# Side-chain swaps in a nanobody against MraZ

The target was the transcriptional regulator MraZ from Desulfurellales.

Target sequence: MLRGHFECILDDKGRIKIPSKFLETLRGSGVNTLVMTFFDQSIYAYPKNTWEELESKALNLPLTNKSARRFKRMFFSSAIDVNLDSQGRITIPQILRQLANIEKNIVVLGNLDHIELWSSQNWLQEMDLLRQDEDKLAQEIESLGIKL

Starting nanobody, numbered sequentially along the chain: EVQLVESGGGLVQPGGSLRLSCAASGFTISKYFMSWVRQAPGKGLEWIGRIYNEEMLRYNPSLKSLVTISRDNSKNTLYLQMNSLRAEDTATYYCARHNDWYSSFFGDIEEFDYWGQGTTVTVSS

This is the structural model for those sequences.
């Protein structure tokens, strides 16, 4: 599973190097393609095989549910396949960088089944907000049956 | 050939200050994450901090108040300023280059591809 976070630098060609611990997980699964989309202030990057599982689950969302149709429109219509090169680098599409306010300084984090790419500045703001709500978040997680 | 040469170590009294230097050759220091690491006698390695630029400057939380990392790109040199030194700061201090364009938040020695030979700091009355 993908865990932890790293600080990364975007090169002048719009590429980052995927941290070696994430590369080990991706290549161990035979994955050479990530599917990137914009969601919730960041870029979500799924291993292609994991993305295909997500697509299969999304097909089961009810066609009559307005929120399901809006989510599918938002999340899947922006998806872009990107390939790892021989050095473990990926190019982040410019449209996704613009949406996520990504410049040179990037935080790359593992979130179990996918990778998230954040501008460094936006990540610091997000972490501050999460720390302010820590007790409330812990209560909500316990209500979902996960004991912390 | 990539080389890192630390200097500035020596004997210092408790409460004193010391600035260590790491002269880099064979590569441009500003293009890499660079770390300081220390090893006290008989102890494991302890990561001190690392720098890529002003926004990506991170320290070991237990040492943050005692140290400052900087660099001079025109001299291709990394610095470690240490203040209010204590006997427990007696160690060999190494600079290290990260092997790629990323760094974990608290430094992982598997991320380093080149090390200096170290400079020894002794804090004693």
């Amino acid at each position: 599973m993908l865990r932890g976070h790293f600080e990364c630098i975007l090169d002048d060609k719009g590429r980052i190097k995927i941290p070696s611990k994430f590369l080990e997980t991706l290549r161990g699964s035979g994955v050479n393609t990530l599917v990137m989309t914009f969601f919730d202030q960041s870029i979500y990057a799924y291993p292609k095989n994991t993305w295909e599982e997500l697509e299969s689950k999304a097909l089961n969302l009810p066609l009559t549910n307005k929120s399901a149709r809006r989510f599918k429109r938002m999340f899947f219509s922006s998806a872009i396949d990107v390939n790892l090169d021989s050095q473990g680098r990926i190019t982040i599409p410019q449209i996704l960088r613009q949406l996520a306010n990504i410049e040179k300084n990037i935080v790359v984090l593992g979130n179990l089944d996918h990778i998230e790419l954040w501008s460094s500045q936006n990540w610091l703001q997000e972490m501050d907000l999460l720390r302010q709500d820590e007790d409330k978040l812990a209560q909500e997680i316990e209500s979902l049956g996960i004991k912390l | 050939e990539v080389q890192l040469v630390e200097s500035g170590g020596g004997l210092v009294q408790p409460g004193g200050s010391l600035r260590l230097s790491c002269a880099a050759s064979g590569f441009t220091i500003s293009k890499y994450f660079m770390s300081w690491v220390r090893q006290a006698p008989g102890k494991g390695l302890e990561w001190i901090g690392r720098i890529y630029n002003e926004e990506m400057l991170r320290y070991n939380p237990s040492l943050k108040s005692l140290v400052t990392i900087s660099r001079d790109n025109s001299k291709n040199t990394l610095y470690l300023q240490m203040n209010s030194l204590r006997a427990e700061d007696t160690a060999t201090y190494y600079c290290a280059r990260h092997n790629d364009w990323y760094s974990s938040f608290f430094g992982d020695i598997e991320e380093f591809d080149y090390w200096g030979q170290g400079t020894t700091v002794t804090v004693s009355s």

Every structure and every effect on binding described here came from computational prediction, not from measurement.

## 1. Arg50Glu, Asp100Glu, Tyr102Arg and Phe105Asn

The starting nanobody served as the first template. Its Arg50, in CDR2, formed a salt bridge with target Glu7. In CDR3, Asp100 paired with target Lys17, and Phe105 lay against target His5 and Glu7. Binder Tyr102 touched target Phe6, Cys8, Lys17 and Pro19 and hydrogen-bonded to Ser20.

With these four swaps present, predicted binding appeared greatly diminished. No reliable pose emerged, but placing a carboxylate near target Glu7 and removing the well-connected tyrosine were both plausible costs.

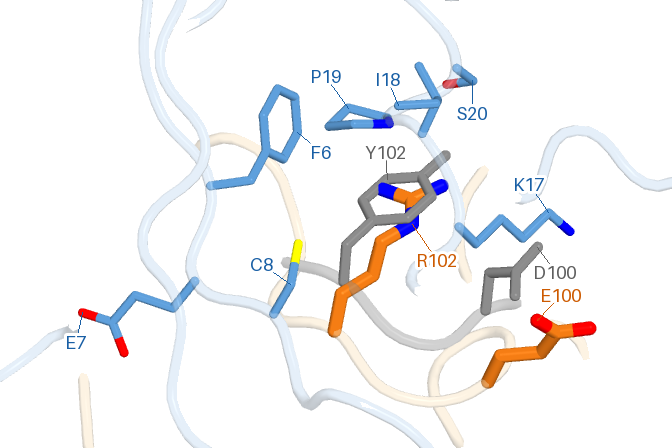
Tyr102Arg and Asp100Glu near target Phe6, Cys8, Lys17, Pro19 and Ser20, with old side chains gray, new ones orange and target residues blue. Each close-up shows one of several predicted models, with close polar atoms joined by dashes; a bond that most other predictions lack is treated as absent in the text.

## 2. Arg50Asn, Met56Thr, Phe105Glu and Asp108Glu

Binder Arg50, Met56 and Phe105 all met target Glu7, and Met56, in CDR2, also reached target Ile9 and Asn105. Asp108, in CDR3, only grazed target Lys21.

When these swaps were applied, computed binding went down sharply. The candidate could not be placed with confidence, perhaps because several partners of target Glu7 had gone at once.

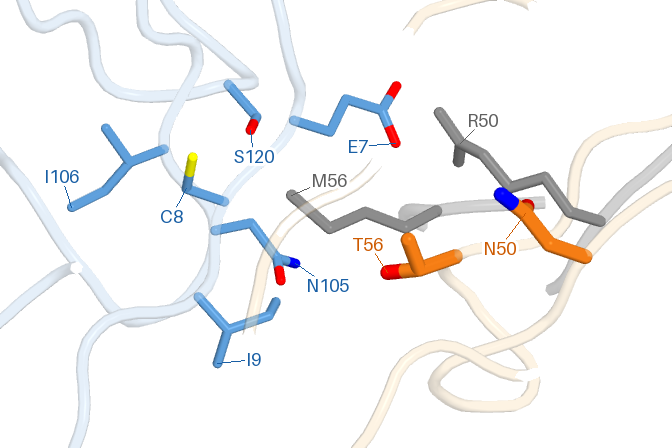
Met56Thr and Arg50Asn near target Glu7, Ile9 and Asn105.

## 3. Phe33Tyr, Arg50Lys, Arg58Lys and Phe105His

Phe33, in CDR1, rested on target Glu7 and Ile9. Both CDR2 arginines formed salt bridges with that glutamate, and binder Phe105 covered it along with target His5.

Putting these swaps into the binder made predicted affinity fall steeply and left the pose uncertain. Each swap kept a ring or a positive charge, which suggested that exact shape mattered somewhere in this group.

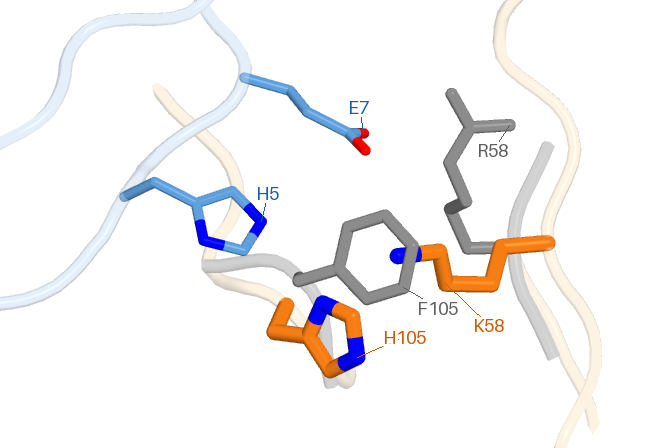
Phe105His and Arg58Lys beside target His5 and Glu7.

## 4. Ser104Trp

Ser104, a small CDR3 residue, sat against target Phe6.

The change to tryptophan decreased the binder's predicted affinity. There was no trustworthy pose to inspect, but the large indole may have been hard to accommodate without moving the loop.

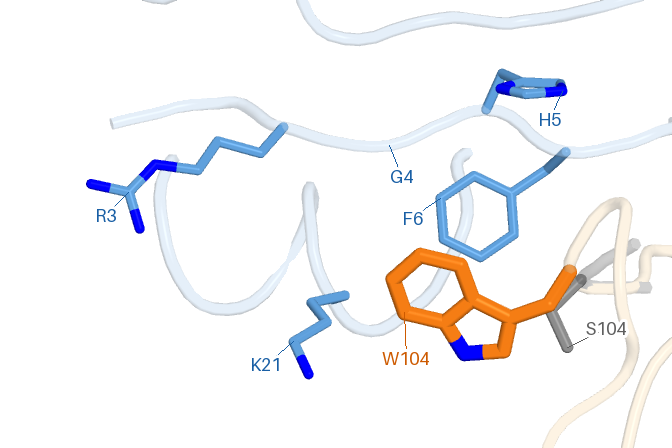
Ser104Trp near target His5, Phe6 and Lys21.

## 5. Glu111Ile

Glu111, late in CDR3, made only glancing contact with target Phe6.

Once it carried isoleucine here, the binder was predicted to bind more loosely. Its placement was unresolved, and so marginal a contact did not explain the loss.

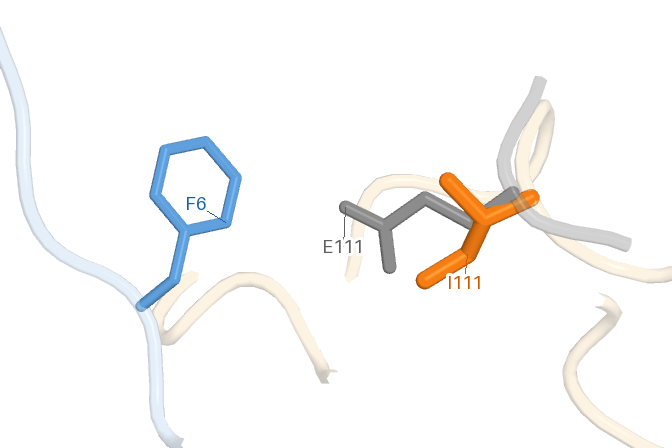
Glu111Ile near target Phe6.

## 6. Met56Arg, Asp100Val, Trp101Phe and Ser104Val

Binder Met56 touched target Glu7, Ile9 and Asn105, while binder Ser104 touched target Phe6. In CDR3, Asp100 and Trp101 both leaned on target Lys17, and Trp101 shared a backbone hydrogen bond with target Ile9.

In the presence of these swaps, modelled binding appeared much weaker, with no dependable pose. Valine could not replace the aspartate's salt bridge, although any of the other swaps may have contributed.

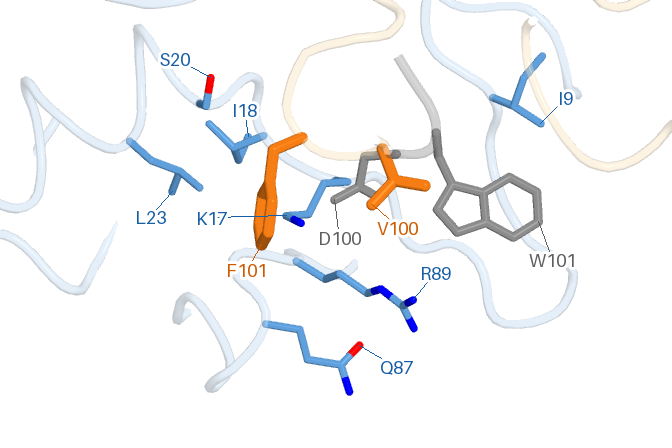
Trp101Phe and Asp100Val, laid onto the template's pose, near target Ile9, Lys17 and Arg89.

## 7. Phe33Leu, Tyr102Arg, Ser104Thr and Phe105Met

Between them, these four binder positions covered the target strand from His5 to Ile9, with Tyr102 extending to target Lys17, Pro19 and Ser20.

Applying the swaps sent predicted binding far down. The new contacts could not be established, but losing three aromatic rings probably removed much of the flat surface that lay against the strand.

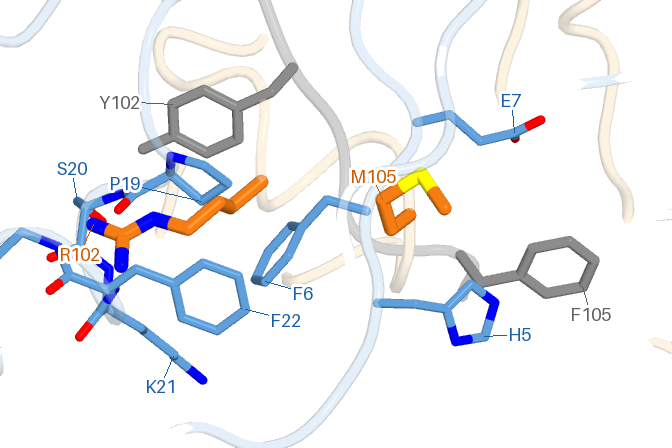
Tyr102Arg and Phe105Met, laid onto the template's pose, near target His5, Phe6, Glu7, Pro19 and Ser20.

## 8. Phe33Arg, Arg50Asn, Tyr52Phe and Ser103Tyr

Binder Phe33 and the CDR2 residue Tyr52 both contacted target Ile9. Target Glu7 was held by the charge of binder Arg50 and by a backbone hydrogen bond from Ser103 in CDR3.

When these swaps went into the binder, expected affinity fell a long way. No convincing pose was found; one possible cause was the arrival of a charged arginine beside the target's nonpolar Ile9.

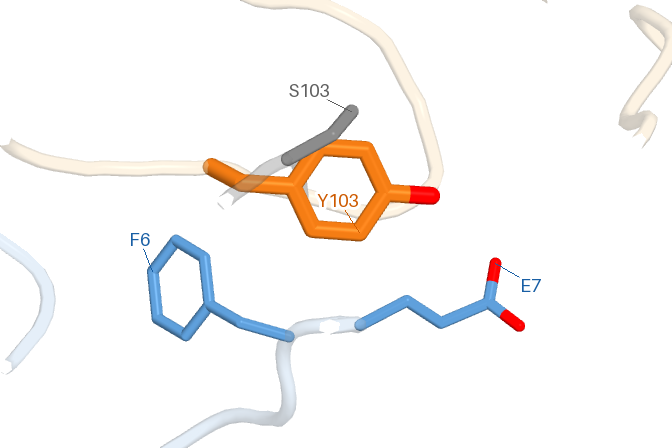
Ser103Tyr, laid onto the template's pose, beside target Phe6 and Glu7.

## 9. Phe105Glu

In the template, still the starting sequence, Phe105 lay across target His5 and Glu7.

The change to glutamate did not appreciably alter predicted affinity, and it was not kept. Binder Glu105 lost contact with target Glu7 but stayed against His5 and hydrogen-bonded to it. The new bond may have offset the lost packing.

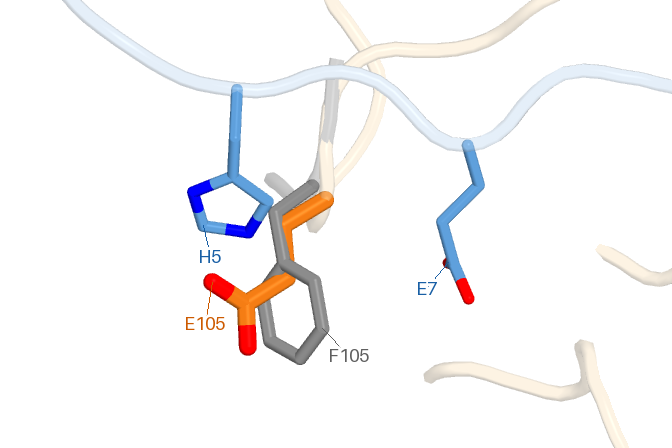
Phe105Glu beside target His5 and Glu7.

## 10. Trp101Asp

Binder Trp101 rested on target Lys17, while its backbone bonded to that of target Ile9.

With aspartate in place, the binder was predicted to bind more tightly, and this candidate became the template. Asp101 kept the backbone bond and exchanged the Lys17 contact for a salt bridge with target Arg89. A small acid probably suited this basic patch better than a bulky ring.

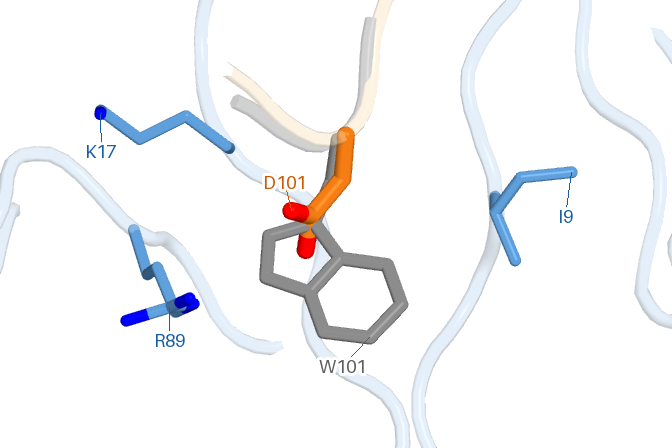
Trp101Asp among target Ile9, Lys17 and Arg89.

## 11. Ser103Val

Binder Ser103 met target Glu7 through a hydrogen bond between their backbones.

In the presence of valine, computed binding appeared diminished. The backbone bond survived, binder Arg58 gained contacts with target Glu7 and Ser120, and binder Phe105 gained a backbone bond to target His5. However, a salt bridge that binder Asp108 made with target Lys21 in this template disappeared. The branched side chain may have shifted the loop, but these mixed changes gave no clear explanation.

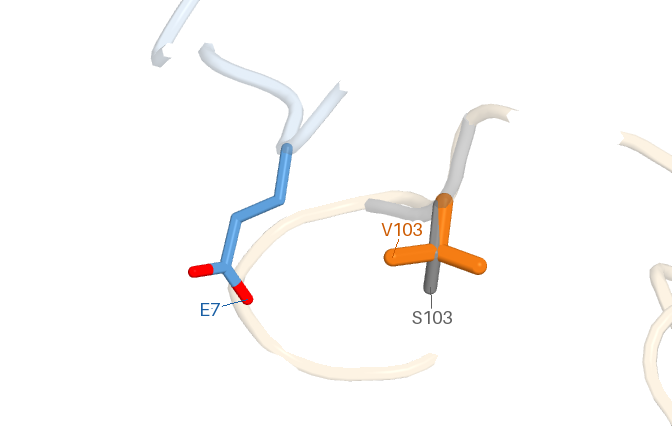
Ser103Val beside target Glu7.

## 12. Ser104Tyr

Binder Ser104 still sat against target Phe6.

When tyrosine was introduced, predicted binding went down. Tyr104 touched target Phe6 and Lys21 and hydrogen-bonded to the lysine, while binder Phe105 gained a backbone bond to target His5 and contacts with Leu124 and Met127. Binder Asp108 again lost its salt bridge to target Lys21. Together with Ser104Trp, this suggested that a large ring here rearranged the loop at a cost the extra contacts did not repay.

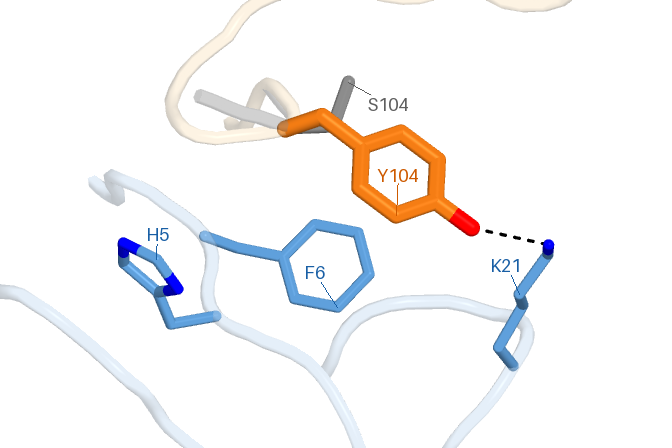
Ser104Tyr near target His5, Phe6 and Lys21.

## 13. Glu55Lys, Arg58Val, Asp100Glu and Phe105His

Glu55, in CDR2, hydrogen-bonded to target Asn105. Binder Arg58 and Asp100 paired with target Glu7 and Lys17, respectively, and binder Phe105 covered target His5 and Glu7.

Putting in these swaps made modelled affinity fall sharply. The pose was too uncertain to read, though valine necessarily gave up the charge pairing at position 58. No single swap could be blamed.

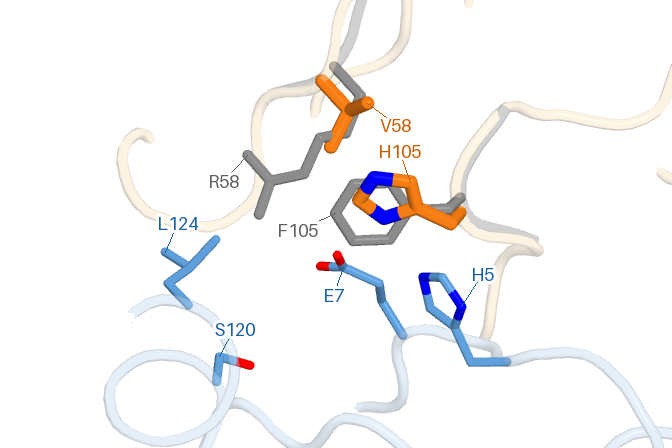
Phe105His and Arg58Val near target His5, Glu7, Ser120 and Leu124.

## 14. Phe105Lys

The ring of binder Phe105 spanned target His5 and Glu7.

The change to lysine decreased predicted affinity. Lys105 touched only target His5 and formed no salt bridge with nearby Glu7. Unlike glutamate at this position, it made no hydrogen bond to the histidine, which may have left the lost packing uncompensated.

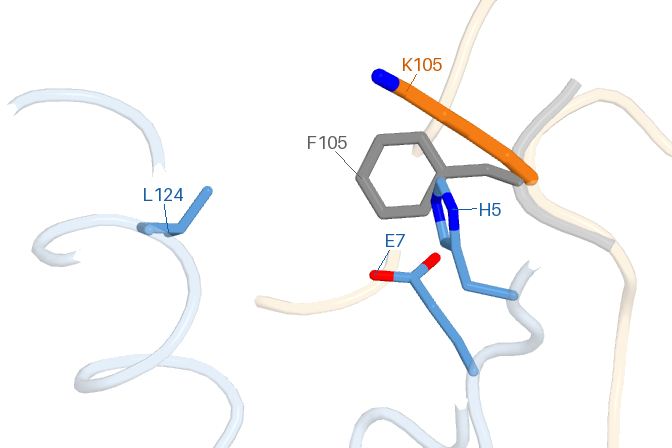
Phe105Lys near target His5, Glu7 and Leu124.

## 15. Met56Phe

Binder Met56 lay among the target strand residues Glu7, Ile9 and Asn105.

Once phenylalanine was there, the binder was modelled as binding more tightly, so Met56Phe joined Trp101Asp in the template. The ring kept those contacts and also reached target Ile106 and Ser120. Neighboring binder Glu55 settled against target Asn105 and gained hydrogen bonds to Ser120 and Gln121. A broader, stiffer side chain probably filled this site better and helped seat CDR2.

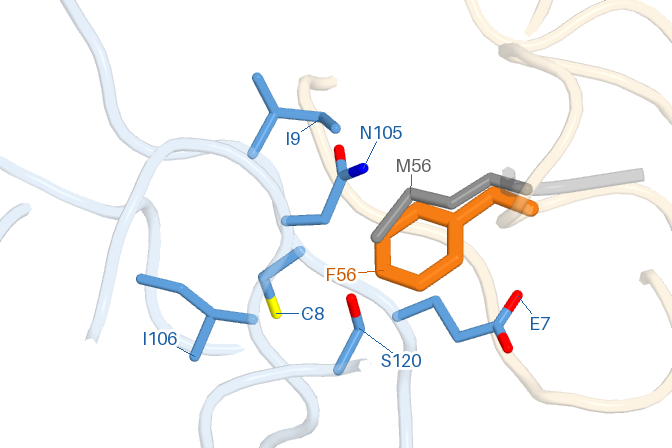
Met56Phe among target Glu7, Ile9, Asn105, Ile106 and Ser120.

## 16. Tyr52Phe

Binder Tyr52 rested on target Ile9, and this swap removed only its hydroxyl.

With phenylalanine present, predicted binding appeared weaker. The ring touched target Ile9 and Lys104, but binder Glu55 no longer lay against target Asn105. The hydroxyl may have helped organize CDR2, even without a hydrogen bond of its own to the target.

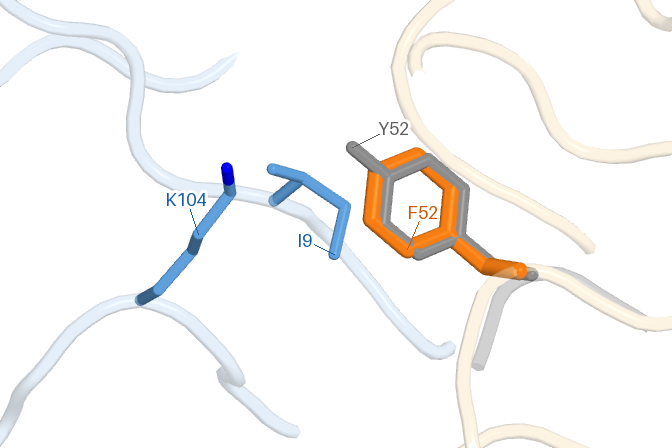
Tyr52Phe beside target Ile9 and Lys104.

## 17. Lys31Asp, Ser103Val, Ser104Asp and Phe105Tyr

Lys31, in CDR1, had no persistent target contact. Binder Ser103 bonded to the backbone of target Glu7, Ser104 touched target Phe6, and Phe105 now touched only target His5.

When these swaps were applied together, predicted binding went up, and all four were kept. Binder Asp31 still lacked a steady partner, while Val103 and Asp104 preserved their predecessors' contacts. Tyr105 lay on target His5 and Glu7 and added a backbone bond to His5. Binder Arg58 and Asp100 lost some packing but retained their salt bridges.

Longer backbone pairing with the target strand may have helped, although the same bond had appeared in candidates 11 and 12. No swap could be credited individually, and Ser103Val alone had been unfavorable in an earlier template.

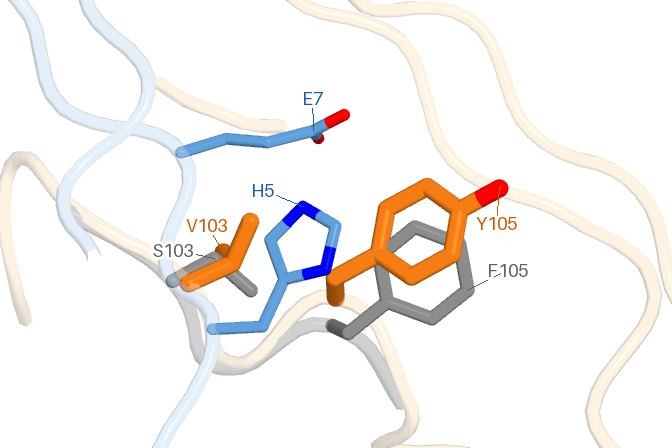
Phe105Tyr and Ser103Val beside target His5 and Glu7.

## The resulting design and what MraZ favored

Candidate 17 was the best overall, with a confidently modelled interface and far better predicted binding than the start. It carried Lys31Asp, Met56Phe, Trp101Asp, Ser103Val, Ser104Asp and Phe105Tyr.

Final sequence: EVQLVESGGGLVQPGGSLRLSCAASGFTISDYFMSWVRQAPGKGLEWIGRIYNEEFLRYNPSLKSLVTISRDNSKNTLYLQMNSLRAEDTATYYCARHNDDYVDYFGDIEEFDYWGQGTTVTVSS

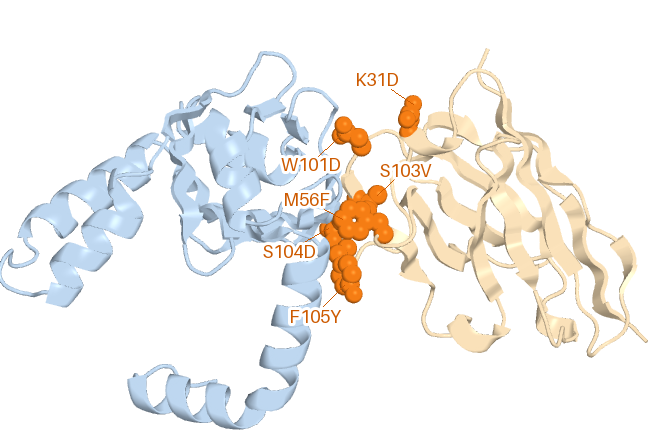
The final complex, with the target pale blue, the binder pale orange and side chains that differ from the start as orange spheres.

The predictions favored a CDR3 whose backbone at positions 101, 103 and 105 paired with target Ile9, Glu7 and His5, with binder Tyr102 reaching across to target Pro19 and Ser20. Acids suited the nearby basic patch: binder Asp100 paired with target Lys17, and aspartate outperformed tryptophan at 101, although its bridge to target Arg89 was absent from the final model. Binder position 105 accepted phenylalanine, glutamate or, alongside other swaps, tyrosine.

Outside CDR3, the favored binder set aromatic rings at 33, 52 and 56 around target Ile9, preferring tyrosine at 52 and phenylalanine at 56. Its polar Asn53 and Glu55 hydrogen-bonded to target Asn105, and its Arg58 supplied a positive partner for target Glu7, which binder Arg50 no longer did.

The predictions argued against large rings at binder position 104, lysine at 105, isoleucine at 111 and valine at 103 on its own. They were least favorable to combined swaps that disturbed the binder's salt bridges to target Glu7 or Lys17, or stripped away several of its aromatic contacts at once.